# A helical minibinder against a fungal isoaspartyl methyltransferase

The surface this binder covers is made of several target helices and the loops beside them, with methionine and leucine side chains lying among polar and charged ones. It belongs to protein-L-isoaspartate(D-aspartate) O-methyltransferase from Agaricomycetes incertae sedis. The binder has 63 residues and meets it with two helices.

Target sequence: MHAEATMNLLPFLKPGARVLDVGSGSGYTAAIFYHLVRSDDSAGNGPPGKVVGIDHMPDLVSWSIENLRKDGLGPAVDKGEIEMVAGDGRKGWPPAAPYDAIHVGAAAPELPEALVDQLKAPGRMFIPVGIGAQKIYQVDKDEAGNVQTKPLLDVMYVPLTDQEKQASRFF

Starting binder: SEELLQGIISLAKLIVDIVEEYGEREDGEAWLQVVAALLTRLERLIEAFEASLARESRSSSSQ

In silico complex, binder last:
């Protein structure tokens, strides 16, 4: 599950990239993305990479920050390289937009326009879409800003708007 | 630096967690590619940490 999303997004998860993780939950996926995009040389070339995790439940956001600090990523949080926020993930997070990669961990009834708008050119989004029969889509924005959507597989995700419980369990 | 060492430890633990979780479910190329990418990042962090230690040693004996 997380592997499929991470592998799909991997060409866009390079040092210096900006990533939005929608339905961030425990912070586990955000930590994976951060280690992929963080600056890893002392020369300090280029931007430092950034992960924004968004979840609609403030208690999950607080919990994810605790987990990240316990996992040794406190400095990344303090520097703003990992930013965990509470909000409606369908609206993305404009203050840190645009993003090289967007991961959506809960189903949307239709492709959210705000998330497509917040994709970089080029950029990629991994998102489950549909109410009943859901599919995971790869949404690519090319260098010219053209948007292509491609179905990857059929799935059953928890709806993004009705997410009242954690999307992930404690680890 | 201490921050670099913390990053190394954090990333190493994450890689172990991924390998343990993934190794029983599937042998697809996806997890291998993710692990390979993370290992590359770990290697870079170790190199940065070693460079940091060399600078500290050089500063201590810089005369």
């Amino acid at each position: 599950m997380h592997a499929e999303a991470t592998m799909n997004l991997l060409p866009f998860l390079k040092p210096g990239a900006r990533v939005l993780d929608v339905g961030s939950g425990s912070g586990y996926t955000a930590a994976i993305f951060y280690h992929l995009v963080r600056s890893d040389d002392s020369a300090g070339n280029g931007p430092p990479g950034k992960v924004v995790g968004i979840d609609h439940m403030p208690d999950l956001v607080s919990w994810s920050i605790e987990n990240l600090r316990k996992d040794g990523l406190g400095p990344a949080v303090d520097k703003g390289e990992i930013e965990m926020v509470a909000g409606d993930g369908r609206k993305g997070w404009p203050p840190a937009a645009p993003y090289d990669a967007i991961h959506v961990g809960a189903a949307a009834p239709e492709l959210p326009e705000a998330l497509v708008d917040q994709l970089k050119a080029p950029g990629r989004m991994f998102i489950p879409v549909g109410i009943g029969a859901q599919k995971i889509y790869q949404v690519d924005k090319d260098e010219a800003g053209n948007v292509q959507t491609k179905p990857l597989l059929d799935v059953m995700y928890v709806p993004l708007t009705d997410q009242e419980k954690q999307a992930s369990r404690f680890f | 630096s201490e921050e670099l060492l913390q990053g190394i430890i954090s990333l190493a633990k994450l890689i172990v967690d991924i390998v343990e979780e993934y190794g029983e479910r599937e042998d697809g190329e996806a997890w291998l590619q993710v692990v390979a990418a993370l290992l590359t990042r770990l290697e870079r962090l170790i190199e940065a940490f070693e460079a940091s230690l060399a600078r500290e040693s050089r500063s201590s004996s810089s005369q």

Every structure and binding verdict here comes from computation, not experiment. Mutations are always in the binder, and target residues are marked as such. Each mutant is made from, and compared with, the reference: the best design so far, initially the starting binder.

## Helix 2 and the target's loops

Problem 1. What do p.Val34Asn and p.Arg41Val, both in helix 2, do together?

Solution. Predicted binding is far weaker, and the mutant has no reliable placement on the target. In the reference, Val34 rests against target Thr6 and Met7. Arg41 lies along target Pro15 and Leu36, hydrogen-bonds to the Leu36 backbone and forms a salt bridge with target Asp40. Either change could be responsible, and this mutant cannot separate them.

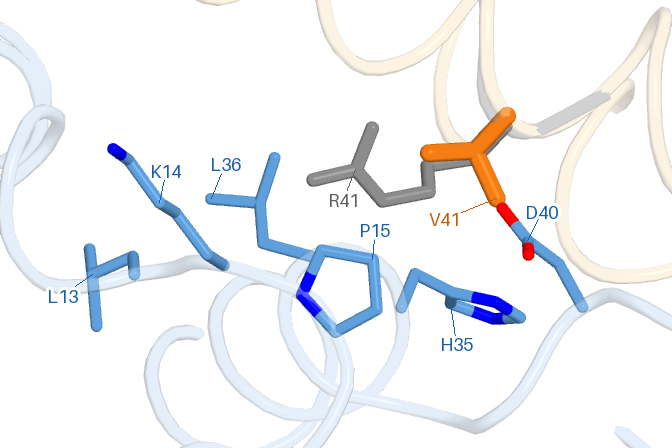
Position 41 with p.Arg41Val laid onto the reference pose, showing the old side chain in gray, the new in orange, and target residues including Pro15, Leu36 and Asp40 in blue. Here and below, any dashes link polar atoms that lie close in one sampled model; the description keeps to bonds found in a majority of the models.

Problem 2. How does p.Arg41His fare on its own?

Solution. Predicted affinity decreases sharply, leaving no dependable pose. Histidine is shorter than arginine and mostly uncharged at neutral pH, so it probably cannot both cover target Pro15 and Leu36 and pair with target Asp40.

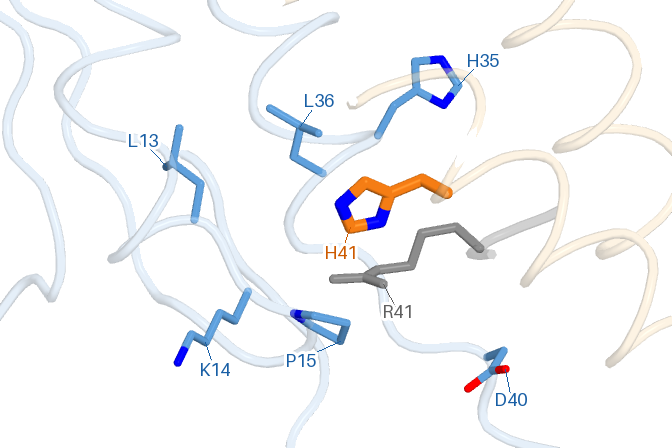
The p.Arg41His site near target Pro15, Leu36 and Asp40.

Problem 3. What follows from p.Leu38Met, in the middle of helix 2?

Solution. Predicted binding is essentially unchanged, and the reference stays. Leu38 sits against target Leu36, which methionine only grazes, while binder Leu14 picks up target Ala31. One flexible hydrophobic side chain seems an acceptable substitute for leucine here, though it offers no advantage.

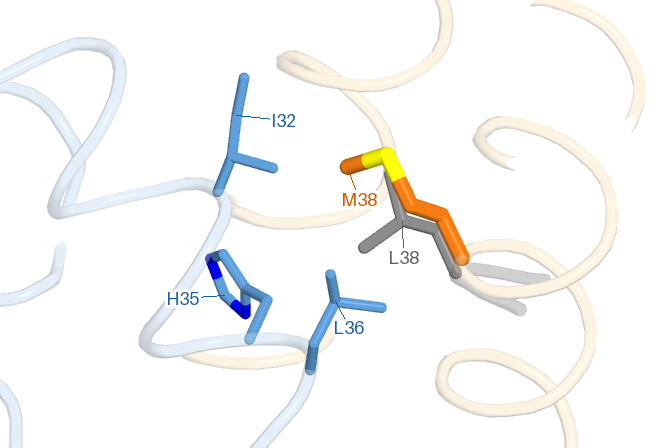
The p.Leu38Met site with target Ile32, His35 and Leu36.

Problem 4. What happens when p.Arg41Val is the only mutation?

Solution. The mutant is predicted to bind much more weakly, and its position on the target is uncertain. Valine has neither the reach nor the polar tip that Arg41 uses at target Leu36 and Asp40. This mutation alone is enough to produce a loss like that of mutant 1, which therefore says little about Asn34.

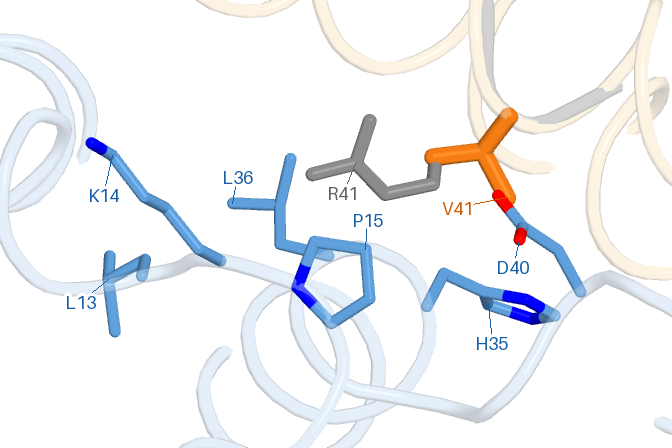
The p.Arg41Val mutant laid onto the reference pose, near target Pro15, Leu36 and Asp40.

Problem 5. What is the effect of an acid further along helix 2, p.Leu45Glu?

Solution. It is predicted to destabilize the complex. Leu45 leans on target Arg38, and glutamate replaces that packing with a salt bridge. Meanwhile binder Arg41 leaves target Leu36 and lies against target Arg38, bringing positive charges together. An exposed ion pair may be too little compensation for that repulsion and the lost nonpolar contact.

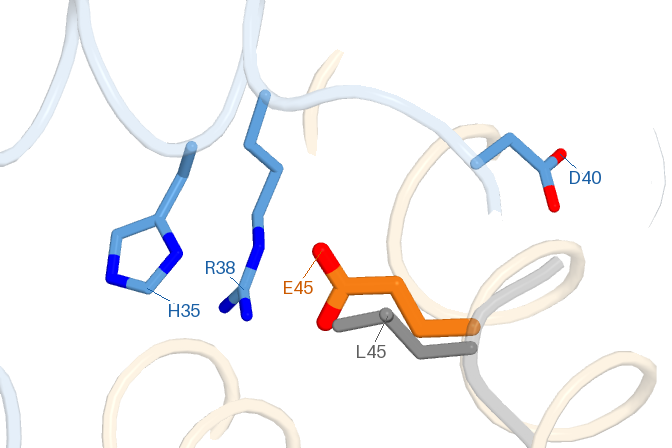
The p.Leu45Glu site with target His35, Arg38 and Asp40.

Problem 6. How does p.Arg41Leu compare with the reference?

Solution. It is far inferior by the score, with no trustworthy pose. Leucine could in principle pack against target Pro15 and Leu36, but it cannot supply arginine's hydrogen bond or salt bridge. Nonpolar bulk alone appears insufficient here.

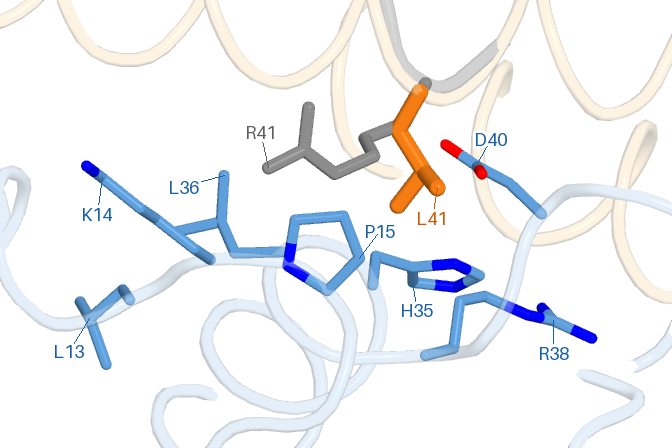
The p.Arg41Leu mutant laid onto the reference pose, near target Pro15, Leu36, Arg38 and Asp40.

## Across the two-helix face

Problem 7. What does p.Asp17His do in helix 1?

Solution. Predicted affinity increases, and this mutant becomes the reference. Asp17 has no lasting contact with the target, whereas His17 packs against target Tyr28 and hydrogen-bonds to it. An imidazole ring likely suits tyrosine because it offers both a flat surface and polar nitrogens.

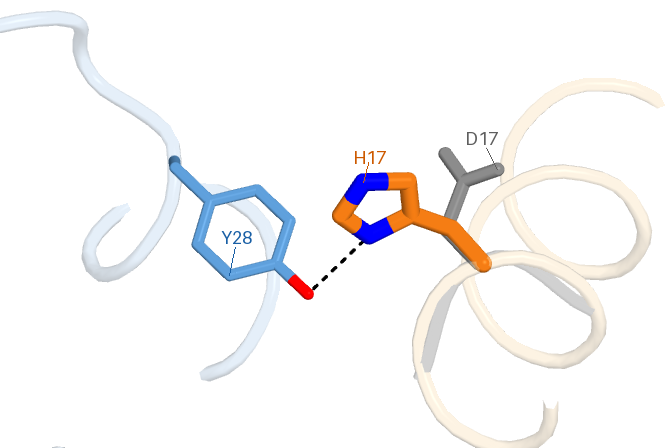
The p.Asp17His site beside target Tyr28.

Problem 8. With His17 in place, what comes of p.Gln33Glu and p.Arg41Glu in helix 2?

Solution. The pair is predicted to destabilize the complex severely, and no clear pose emerges. In this reference, Gln33 touches target Met7, and Arg41 covers target Pro15 and Leu36. The mutations put negative charge beside these nonpolar groups, and Glu41 might also repel target Asp40. Their separate contributions are unknown.

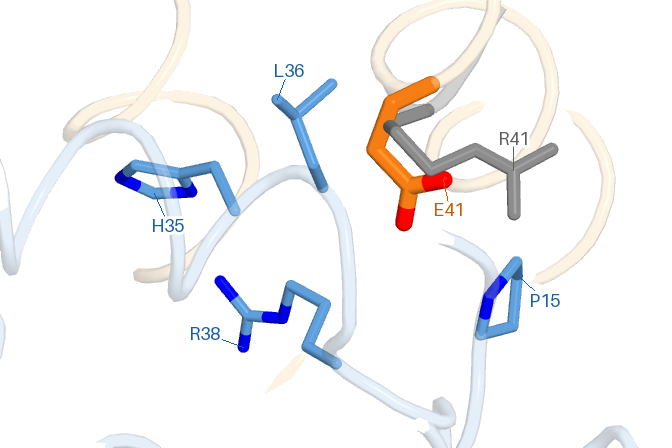
The p.Arg41Glu site with target Pro15, His35, Leu36 and Arg38.

Problem 9. How does the complex respond to p.Ala37Ile in helix 2?

Solution. Predicted binding is weaker. Ala37 touches target Leu10; isoleucine keeps that contact and adds target Met7, while binder Trp31 gains target Tyr28 and Ile32. However, binder Ala30 loses target Ala3 and Met7, and His17 loses its hydrogen bond. The larger side chain may disturb how the helices sit, so new contacts need not mean a better fit.

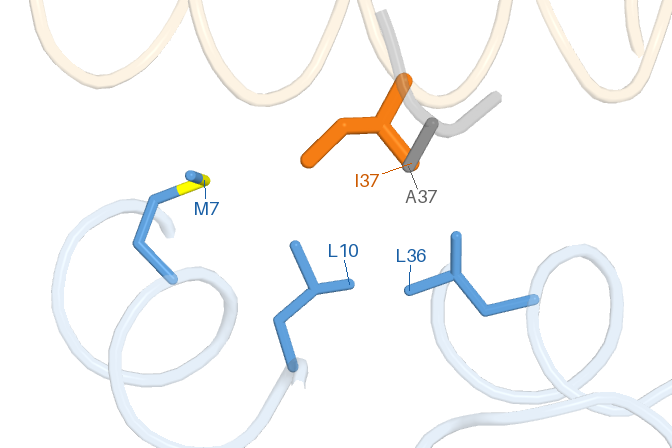
The p.Ala37Ile site among target Met7, Leu10 and Leu36.

Problem 10. What is the joint effect of p.Arg41Ser and p.Ala48Asn in helix 2?

Solution. Predicted affinity stays about level, so neither mutation is kept. Ser41 gives up arginine's packing but hydrogen-bonds to the backbone of target His35. Asn48 bonds to the backbone of target Asp40, a residue that alanine only brushes. Binder Arg44 moves from target Asp40 to target Pro15 and the Arg38 backbone, and binder Leu4 meets Asp40. Arg41 is thus replaceable in this combination, perhaps because other polar contacts take over.

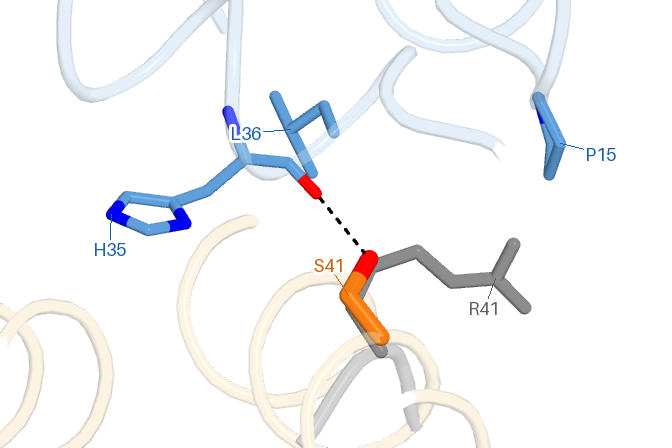
The p.Arg41Ser site near target Pro15, His35 and Leu36.

Problem 11. What results from p.Leu11His in helix 1 together with p.Val34Thr in helix 2?

Solution. Predicted binding is much weaker, and the binder cannot be placed with confidence. In the reference, Leu11 lies against target His35, and Val34 against target Thr6 and Met7. Both mutations make a packing side chain more polar, which plausibly makes burial costlier, but neither is tested alone.

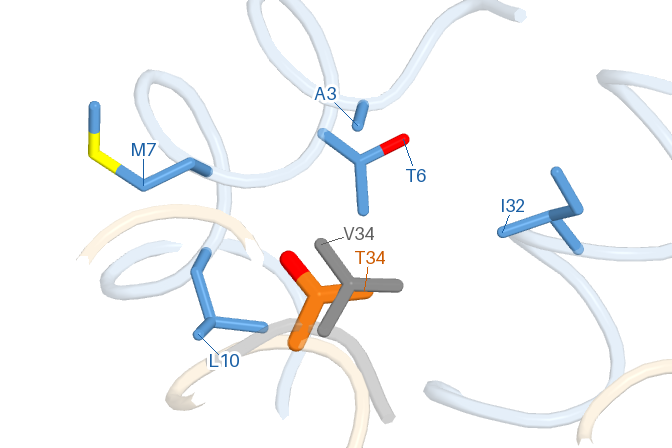
The p.Val34Thr site with target Ala3, Thr6, Met7, Leu10 and Ile32.

Problem 12. How do p.Arg41Leu and p.Leu45Trp, a helical turn apart, perform together?

Solution. The mutant is far inferior by the score, and its pose shifts. Leu41 now meets target Ala31, Ile32, His35 and Asp71 instead of Pro15 and Leu36. Position 45 leaves target Arg38, with tryptophan contacting target Tyr28 and Ile32 and hydrogen-bonding to Asp71. Binder Glu3 loses target Pro75, Leu14 loses target Tyr28, and His17 loses its hydrogen bond. The hydrophobic pair seems to settle elsewhere at the expense of helix 1.

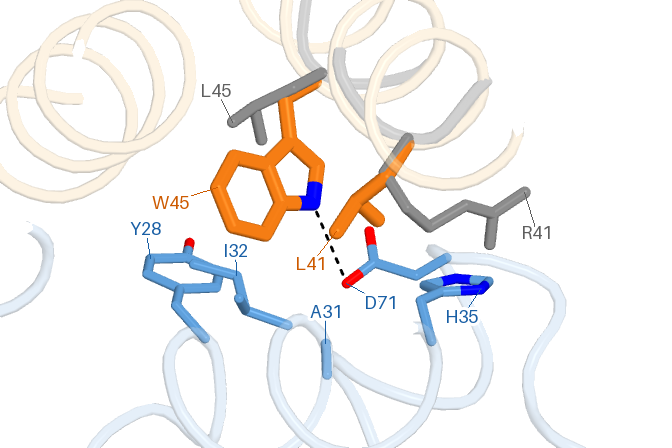
The p.Arg41Leu and p.Leu45Trp sites near target Tyr28, Ile32, His35 and Asp71, with the reference laid onto the mutant's pose.

Problem 13. What does p.Ala37Leu do in the middle of helix 2?

Solution. Predicted affinity decreases steeply. Leucine retains target Leu10 and reaches target Leu36, but binder Ala30 loses target Met7, Arg41 loses target Pro15, and the His17 hydrogen bond disappears. Together with isoleucine, this suggests that position 37 has little room to spare, however hydrophobic its surroundings.

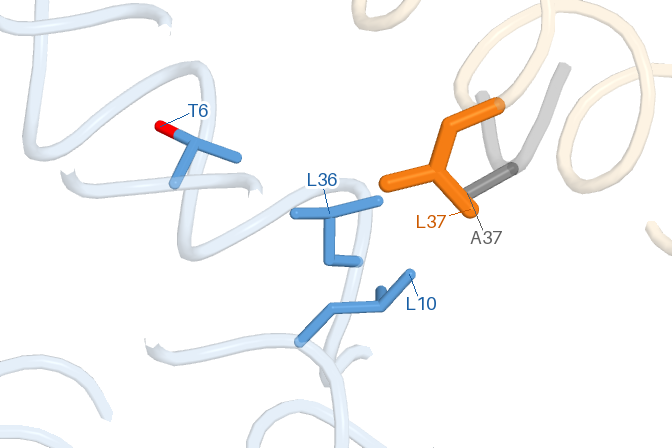
The p.Ala37Leu site beside target Thr6, Leu10 and Leu36.

## Helix 1 opposite target His35

Problem 14. How do p.Leu11Thr in helix 1 and p.Asp27Asn in the connecting loop affect the design?

Solution. The mutant is predicted to bind more weakly. Thr11 trades leucine's packing on target His35 for a hydrogen bond, while position 27 has no stable target contact before or after. Binder Leu14 and Leu38 gain His35, but Ser10 loses its bonds to target His35 and the Asp71 backbone, and Glu3 loses target Pro75. Disruption around Ser10 is a plausible cause, although Asn27 cannot be excluded.

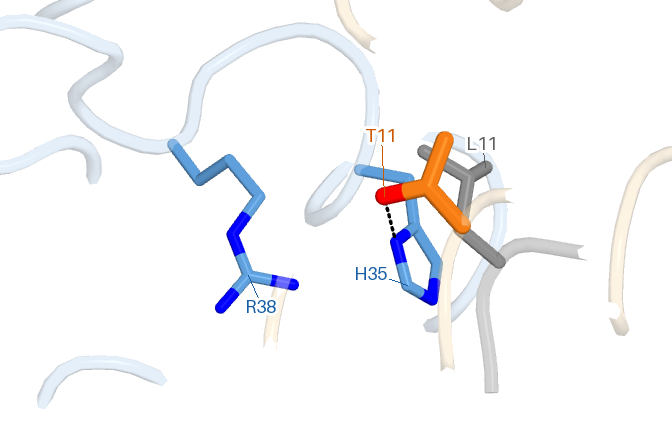
The p.Leu11Thr site with target His35 and Arg38.

Problem 15. What is the outcome of p.Ser10Val in helix 1?

Solution. Predicted binding is weaker. Ser10 hydrogen-bonds to target His35 and to both the side chain and backbone of target Asp71. Valine can only pack, here against target His35, Gly72 and Leu73. Some nonpolar contacts appear elsewhere, but binder Glu3 loses target Pro75 and His17 loses its bond to target Tyr28. This site apparently prefers a small hydroxyl that satisfies its polar groups.

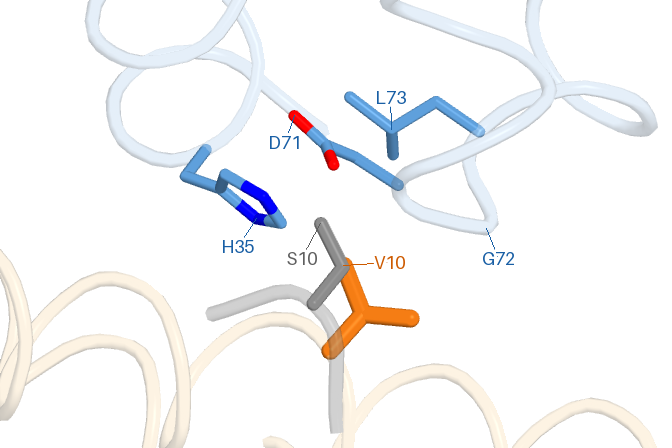
The p.Ser10Val site among target His35, Asp71, Gly72 and Leu73.

Problem 16. What happens when p.Ser10Val is combined with p.Leu11Lys?

Solution. The combination is predicted to destabilize the complex greatly, and no convincing pose remains. It removes the Ser10 hydroxyl and replaces the leucine covering target His35. Since Val10 alone costs less, lysine appears to add harm in this background, possibly by placing positive charge near target Arg38.

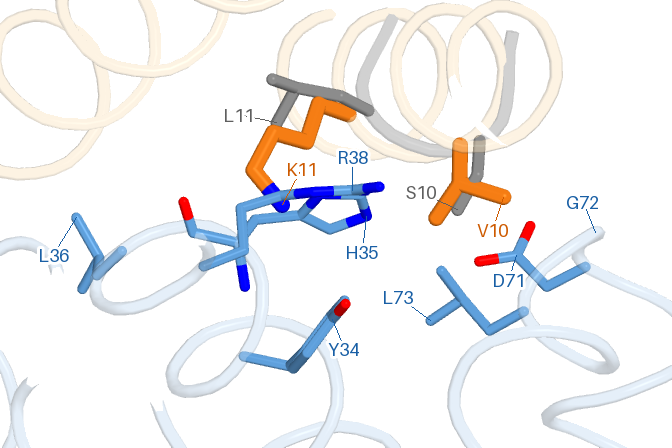
The p.Ser10Val and p.Leu11Lys mutant laid onto the reference pose, near target His35, Arg38, Asp71 and Leu73.

## The flanks of the binding face

Problem 17. What do p.Gly7Leu in helix 1 and p.Val34Ile in helix 2 do together?

Solution. The mutant is predicted to bind more tightly and becomes the reference. Gly7 scarcely reaches target His35 and Arg38, whereas Leu7 packs against Arg38; leucine also favors a helix more than glycine does. Ile34 keeps target Thr6 and exchanges Met7 for Met1 and Ala3. Binder Tyr22 now contacts target Met1 and Ala3 and hydrogen-bonds to the Met1 backbone. These gains seem to outweigh the loss of the His17 hydrogen bond and of binder Trp31's contacts with target His2 and Ala3. Neither mutation can be credited separately.

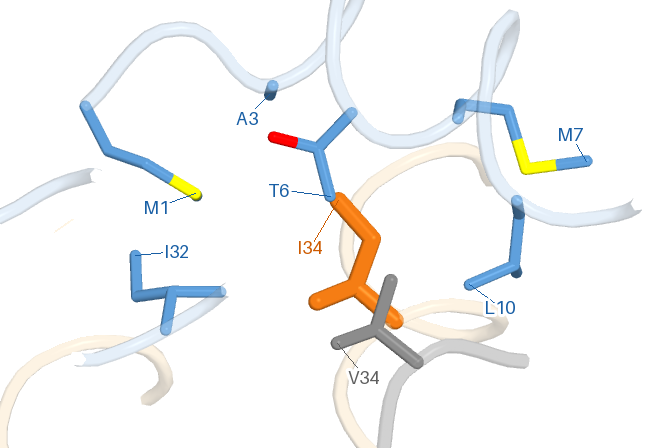
The p.Val34Ile site with target Met1, Ala3, Thr6 and Met7.

Problem 18. How does p.Val19Ile in helix 1 compare with this reference?

Solution. It is about equal by the score and is not kept. Neither side chain engages the target consistently. Binder Glu21 gains a hydrogen bond to target Tyr28, with no evident benefit.

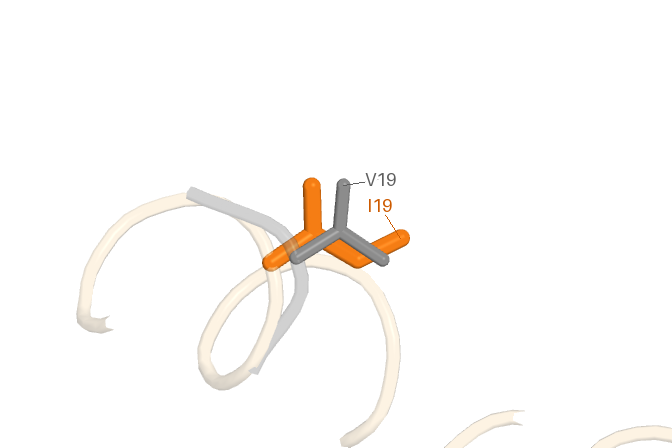
The p.Val19Ile site, with no target residue close enough to be drawn.

Problem 19. What is the effect of p.Leu53Ile, late in helix 2?

Solution. Predicted affinity hardly moves, and the reference stands. Both isomers stay clear of the target, so the swap presumably leaves the interface undisturbed.

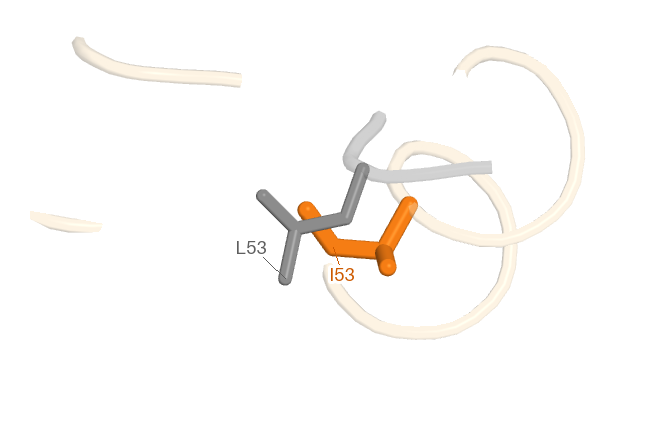
The p.Leu53Ile site, which has no target residue near enough to show.

## What the target wants from a binder

The best design is mutant 17, carrying p.Gly7Leu, p.Asp17His and p.Val34Ile. Its predicted binding is far stronger than the starting binder's, and its interface is modelled with confidence.

Final binder: SEELLQLIISLAKLIVHIVEEYGEREDGEAWLQIVAALLTRLERLIEAFEASLARESRSSSSQ

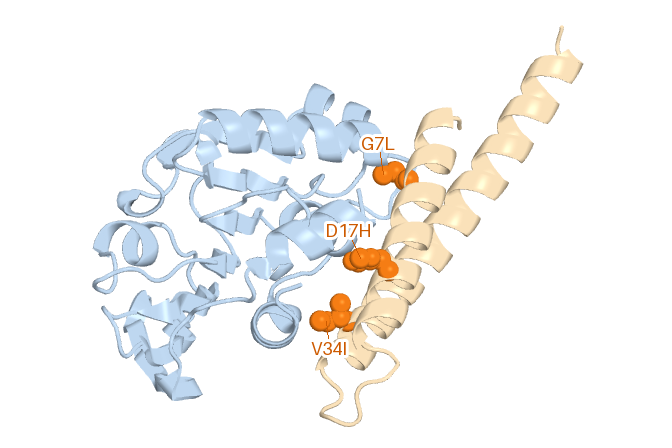
The whole final complex, with the target in pale blue, the binder in pale orange and the side chains that differ from the start as orange spheres.

On helix 1, the predictions favor a small hydrogen-bonding residue at position 10, facing target His35 and Asp71, and histidine at 17, whose packing on target Tyr28 persists after its hydrogen bond is gone. Leu11 covers target His35, Leu14 meets target Tyr28 and Ile32, and Glu3 pairs with target Lys79. Polar replacements at 11 fare poorly, though all come with a second mutation.

Toward the target's N-terminus, the favored design packs Ile18, Tyr22 and Ile34 around target Met1, with Ala30 and Gln33 on target Met7. Ile34 is supported only jointly with Leu7, which rests on target Arg38 at the other end of the interface.

On helix 2, the predictions favor alanine at 37, leucine or methionine at 38, and leucine over glutamate at 45. Arginine at 41 reaches target Pro15, Asp40 and the Arg38 backbone, with Arg44 also pairing with Asp40; Ser41 combined with Asn48 is the only tested alternative that matches it. The computed results argue against extra bulk at 37, losing the hydroxyl at 10, and replacing Arg41 with a hydrophobic residue or histidine.